Substitutions in a minibinder directed at a peptidase

Target peptidase: MPFGKDGPRVLAAIETVWEVLQESHPELPDVYVIVDRAGARHALAWPENLEPDMRPELPIHQDAIRAGARSTLEAILHVATHALCHVRGISETSNRGMRHNKHFRAVAEELGMKWPEGEPPHPTKGFSPVPLTPEAVNGYGPPAHCPGPLPGRGGPGRGGARRPGGGGQGQVRVSDHPSV

Starting minibinder: MKSIKEAYGEELKEAFKELQNDPEFKDKIDFDEEDFFLYLEAGYFEEFVKEILKGSSPAIDLALKLWKKWKKENQ

Folding the sequences together gives this model.
Amino acid sequence: MPFGKDGPRVLAAIETVWEVLQESHPELPDVYVIVDRAGARHALAWPENLEPDMRPELPIHQDAIRAGARSTLEAILHVATHALCHVRGISETSNRGMRHNKHFRAVAEELGMKWPEGEPPHPTKGFSPVPLTPEAVNGYGPPAHCPGPLPGRGGPGRGGARRPGGGGQGQVRVSDHPSV
Amino acid sequence: MKSIKEAYGEELKEAFKELQNDPEFKDKIDFDEEDFFLYLEAGYFEEFVKEILKGSSPAIDLALKLWKKWKKENQ
Repeated sequence: MPFGKDGPRVLAAIETVWEVLQESHPELPDVYVIVDRAGARHALAWPENLEPDMRPELPIHQDAIRAGARSTLEAILHVATHALCHVRGISETSNRGMRHNKHFRAVAEELGMKWPEGEPPHPTKGFSPVPLTPEAVNGYGPPAHCPGPLPGRGGPGRGGARRPGGGGQGQVRVSDHPSV
Repeated sequence: MKSIKEAYGEELKEAFKELQNDPEFKDKIDFDEEDFFLYLEAGYFEEFVKEILKGSSPAIDLALKLWKKWKKENQ
């Protein structure tokens, strides 16, 4: 298991950041956080028809997690930028998804990232990666339980972050009880 | 030494406008005129043509020609 005894706390910290994103952007779906070992996945895996009880996978590369809280937050916001573009019907890439255009940049900046003034886009990747701002780091908080420069490897006594729903337990059901 | 915008700005602005309106390439142009000048000076436009546009036009040929001329003048 990656990250040893801290694995569940790392996943919960990433879920907490995603829940903060959802507070400002409720059009974002609930997700399953996974650790991507291959590094080939930078977007949610959208089902053809997203049903209310489905949760697309949110892939976060293990190297981003190992590099620390800032790198992990960058990875989360990168996927969130693609997800917002998807739900809004914005075409944010070209060249088979490789090149990130000015629409990707604008949505990334909405989430608290900032492309440096005067910096041209990368020839092949375009406007990617978009750096974090200090405001975004403070607003989302670095994932507290990721290895590296993250605060507190000893996590809270509870598992992952849960947003109280109307019924109080996360998103209406426990994780081991798939919604029908 | 002059920037490429100072040396060839008017010709390059017109070439960029033609590229932005070219049906073959316009959907691939995702940067503005200011970025275009930075792109040229950094050598990024040549790579962008090679890897992204993968084609040619009179506007592309003129932009690359003026960039190569400017580069020699600024040795």

Nothing was tested at the bench; all structures and effects on binding were predicted by a model.

1. Against the target, the mutant with Y39→M, Y44→V and I52→V was predicted to perform far better than the starting design, which could not be placed reliably. Binder M39 in helix 2 lay against target P121, while V44 and V52 in helix 3 met target P123 and T124. Smaller nonpolar side chains may have suited this proline-rich loop, though their separate contributions were unknown. This mutant became the template.

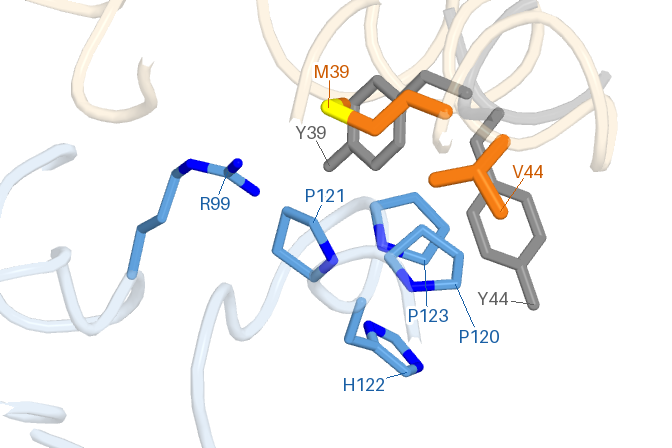
Y39→M and Y44→V near target R99 and P120–P123, with old side chains gray, new ones orange and target residues blue. Throughout, dashed lines are the polar contacts of just the one model drawn; the text counts only contacts that most of the models share.

2. Incorporating S56→E was expected to reduce affinity. Neither serine nor glutamate at this binder loop position kept in touch with the target, so contacts did not explain the loss. S56 was retained.

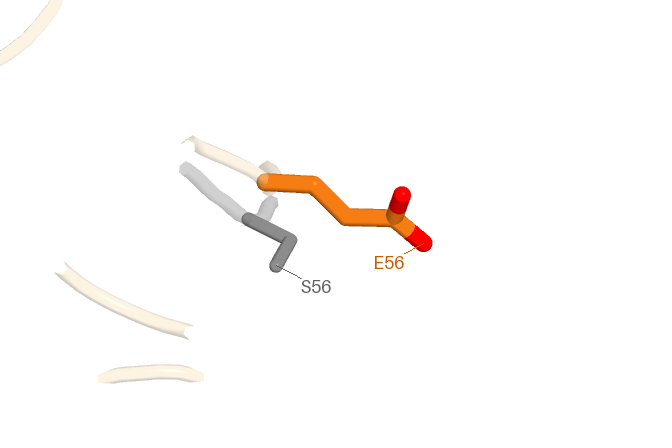
S56→E, with no target residue near enough to draw.

3. The computed effect of E51→T on affinity was detrimental. In binder helix 3, E51 had rested on target T124, whereas threonine only grazed P123 and T124, probably because of its shorter reach. The template was unchanged.

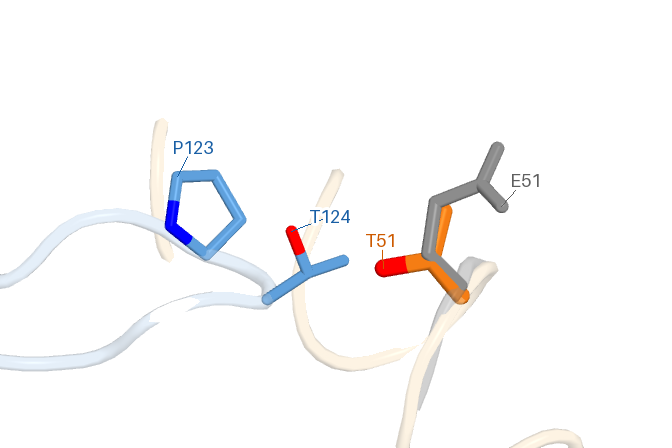
E51→T beside target P123 and T124.

4. Predicted affinity for the mutant with L38→F and E47→Y went down sharply. Binder L38 in helix 2 had fitted against target G118 and P120, and E47 in helix 3 against P123, but the mutant had no dependable binding position. Either aromatic ring may have fitted the loop poorly. Neither was kept.

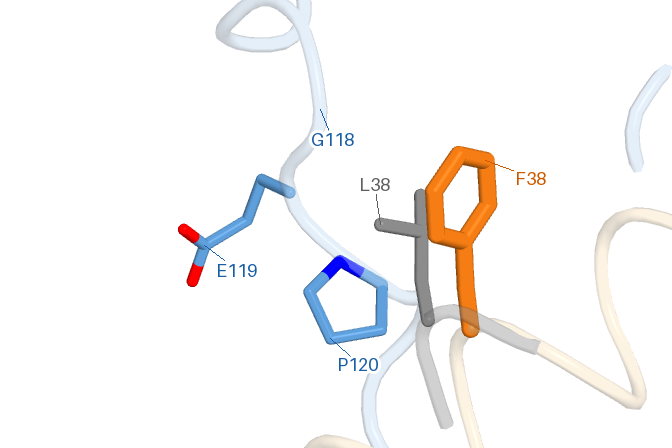
L38→F beside target G118, E119 and P120.

5. The mutant with L38→H, M39→E and V52→L looked like a large step backward in the model. The original binder residues had covered target G118, P120, P121 and T124; now the complex was uncertain. Polar groups facing prolines were a plausible cause, although the larger leucine could also have contributed. All three were discarded.

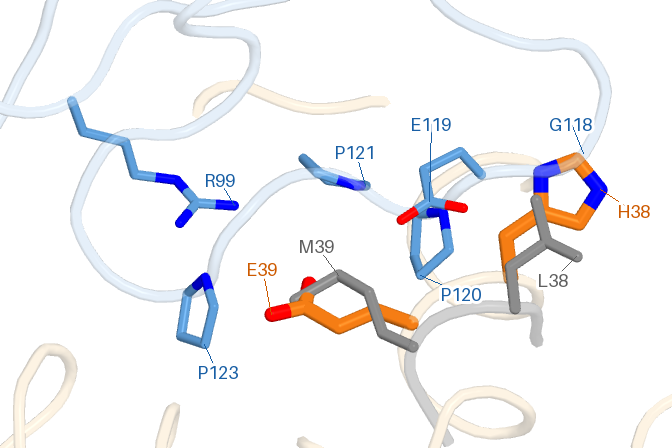
L38→H and M39→E near target R99, G118–P121 and P123.

6. The form carrying V44→I, E47→K and F48→N was predicted to perform far worse than the template. All three positions in binder helix 3 had met target P123, with F48 also touching R99, and no reliable arrangement survived. Losing the aromatic ring, reversing a charge or enlarging the valine could each have been responsible. The template stood.

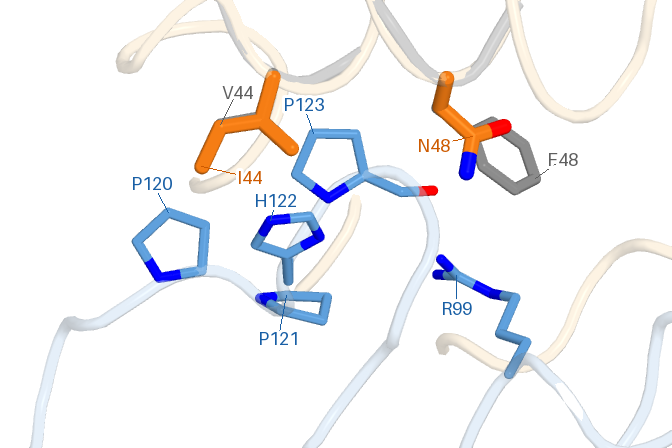
V44→I and F48→N laid onto the template's pose, near target R99 and P120–P123.

7. Incorporating K28→L and E51→T was expected to boost affinity. In a binder loop, K28 had only brushed target N95 and R99, whereas leucine settled against N95. T51 again exchanged firm contact with target T124 for slight contact with P123 and T124. Since E51→T alone had been unfavorable, the gain probably came from leucine, which improved packing and removed a positive charge near R99. Both substitutions entered the template.

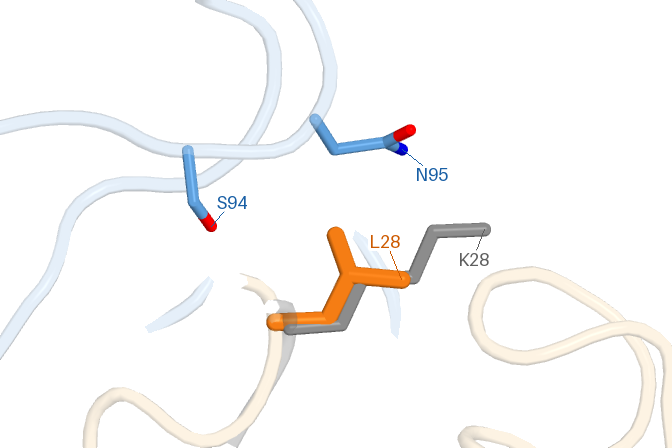
K28→L beside target S94 and N95.

8. The modelled effect of L62→K with L66→A on affinity was beneficial. These positions in binder helix 4 made no lasting contact with the target before or after, leaving the gain unexplained by the interface. Both were carried forward.

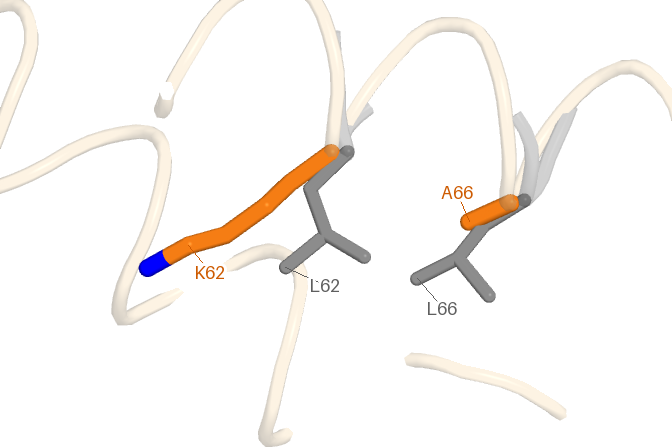
L62→K and L66→A, with no target residue within drawing range.

9. Predicted affinity for the mutant with D30→N and A42→V fell steeply. Binder loop residue D30 had formed a salt bridge with target R99, a hydrogen bond with S94 and a backbone hydrogen bond with K102, and also lay against N101. A42 in helix 2 had skimmed target P120. The mutant could not be positioned with confidence, perhaps because neutral asparagine cannot form the salt bridge, or because valine crowded P120. Neither was adopted.

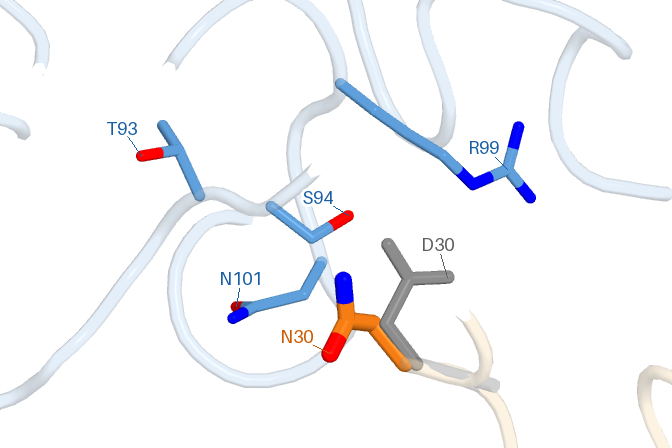
D30→N laid onto the template's pose, near target T93, S94, R99 and N101.

10. The E47→L mutant looked much weaker in the prediction. Binder E47 had leaned on target P123, and leucine left the binding position unresolved. Nonpolar character was evidently not enough here. Glutamate's charge or flexibility may have mattered, although its contact did not show why. E47 stayed.

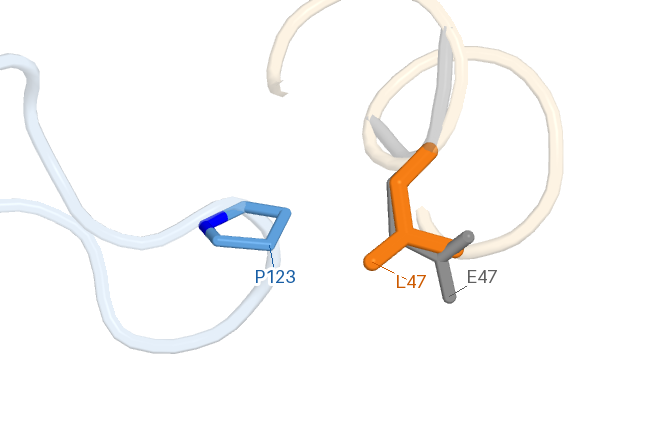
E47→L laid onto the template's pose, beside target P123.

11. Against the target, the form with L28→Q, L38→H and E47→M was computed to perform far worse than the template. The replaced binder residues had touched target N95, G118 and P120, and P123, respectively, and the model no longer found a convincing complex. This agreed with earlier losses involving positions 38 and 47 but singled out no substitution. None was kept.

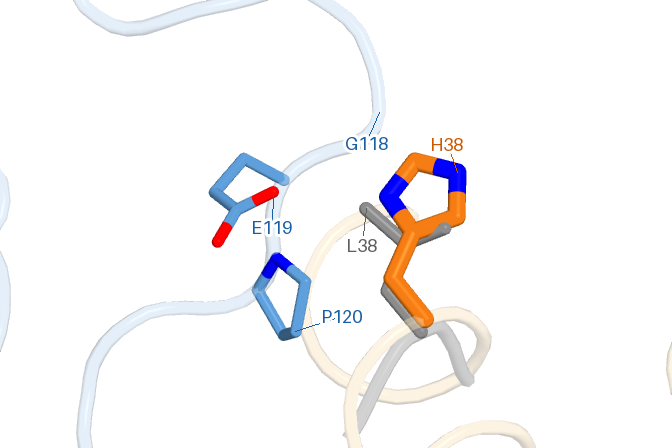
L38→H beside target G118, E119 and P120.

12. Incorporating Q20→E was predicted to raise affinity. The substitution added a negative charge to binder helix 1, but neither side chain consistently reached the target, so contacts offered no explanation. This mutant became the template.

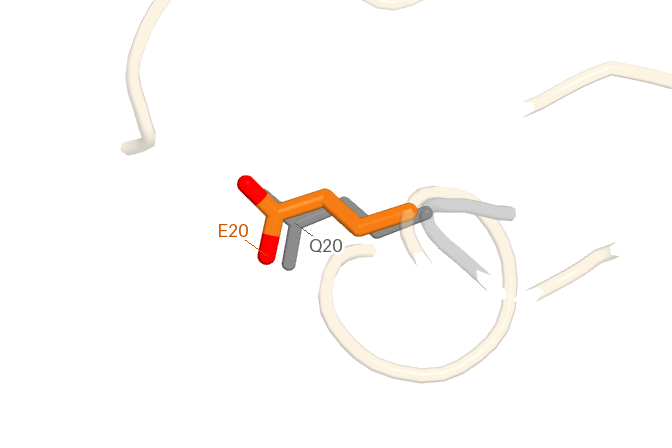
Q20→E, with no target residue close enough to show.

13. The expected effect of M39→D on affinity was strongly detrimental. Binder M39 had covered target P121, and with aspartate the placement became unreliable. A short, charged side chain probably could not replace methionine's nonpolar contact with the proline ring, a reading consistent with the glutamate in mutant 5. M39 was retained.

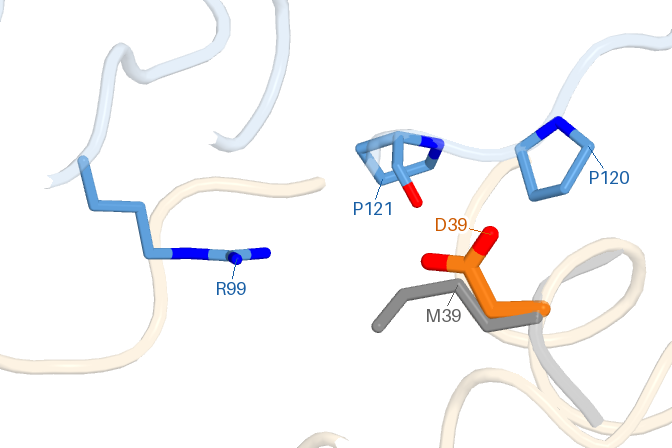
M39→D laid onto the template's pose, near target R99, P120 and P121.

14. Predicted affinity for the mutant with L19→A, V52→E and P58→K went down greatly. Binder V52 had nestled against target N95 and T124; glutamate still touched T124 and hydrogen-bonded to N95. Positions 19 in helix 1 and 58 in helix 4 had no persistent target contact in either form. The new bond may not have repaid the cost of burying a charge, or the other substitutions may have disturbed the binder's fold. The template was unchanged.

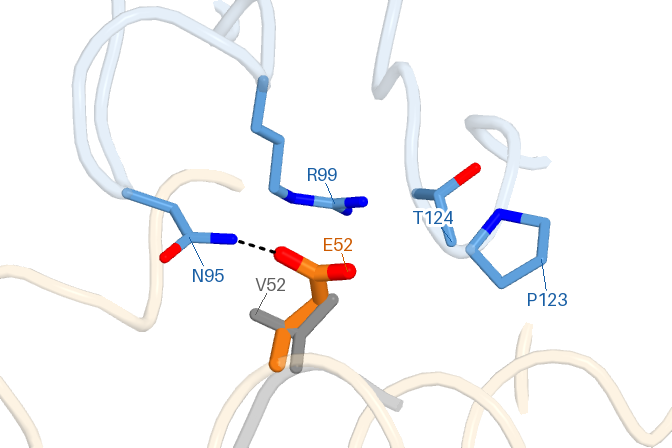
V52→E near target N95, R99, P123 and T124.

15. The mutant with D30→Q and V52→M looked like a major setback in the model. Binder Q30 kept the contact with target N101 and the backbone bond to K102, but lost the interactions with S94 and R99. M52 touched target R99 as well as N95 and T124. Elsewhere, binder D32 gained salt bridges with target K102 and R105, while L28 left N95. The new contacts apparently did not offset those lost, though the two substitutions were not separated. Neither was adopted.

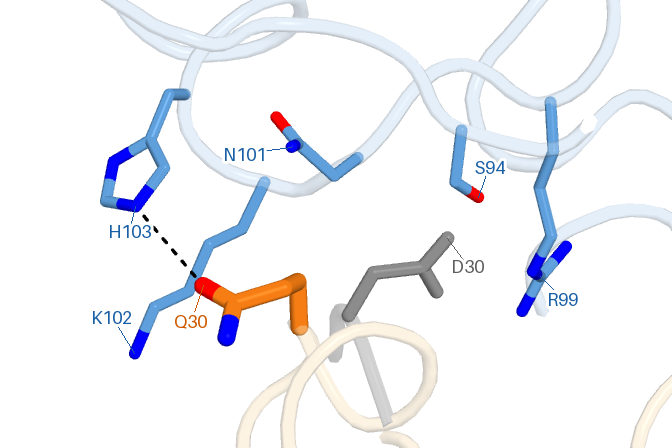
D30→Q near target S94, R99, N101, K102 and H103.

Mutant 12 was the best design overall, with a confidently modelled interface and predicted binding far better than at the start. It carried Q20→E, K28→L, Y39→M, Y44→V, E51→T, I52→V, L62→K and L66→A.

Final minibinder: MKSIKEAYGEELKEAFKELENDPEFKDLIDFDEEDFFLMLEAGVFEEFVKTVLKGSSPAIDKALKAWKKWKKENQ

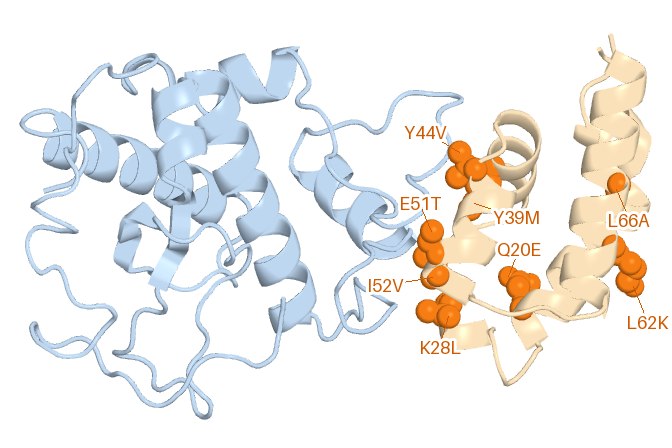
The final complex, with the target pale blue, the binder pale orange and side chains that differ from the start as orange spheres.

The predictions favored moderately sized nonpolar side chains along the target's proline-rich loop: binder L38 at G118 and P120, M39 at P121, V44 at P120 and P123, and V52 at T124 and N95. Binder L28 also covered N95, while aromatic F48 met R99 and P123, and F31 met F127. Acidic side chains suited the target's basic residues, with binder D30 pairing with R99 and hydrogen-bonding to S94, and D35 pairing with R105. Glutamate was preferred at binder position 47, beside P123.

The clearest substitutions to avoid were aspartate at 39 and leucine at 47, each strongly unfavorable alone. With less certainty, since they came only in combinations, the predictions also disfavored removing the charge at 30, placing rings at 38, replacing F48 with a small polar residue, and exceeding valine's size at 42, 44 or 52.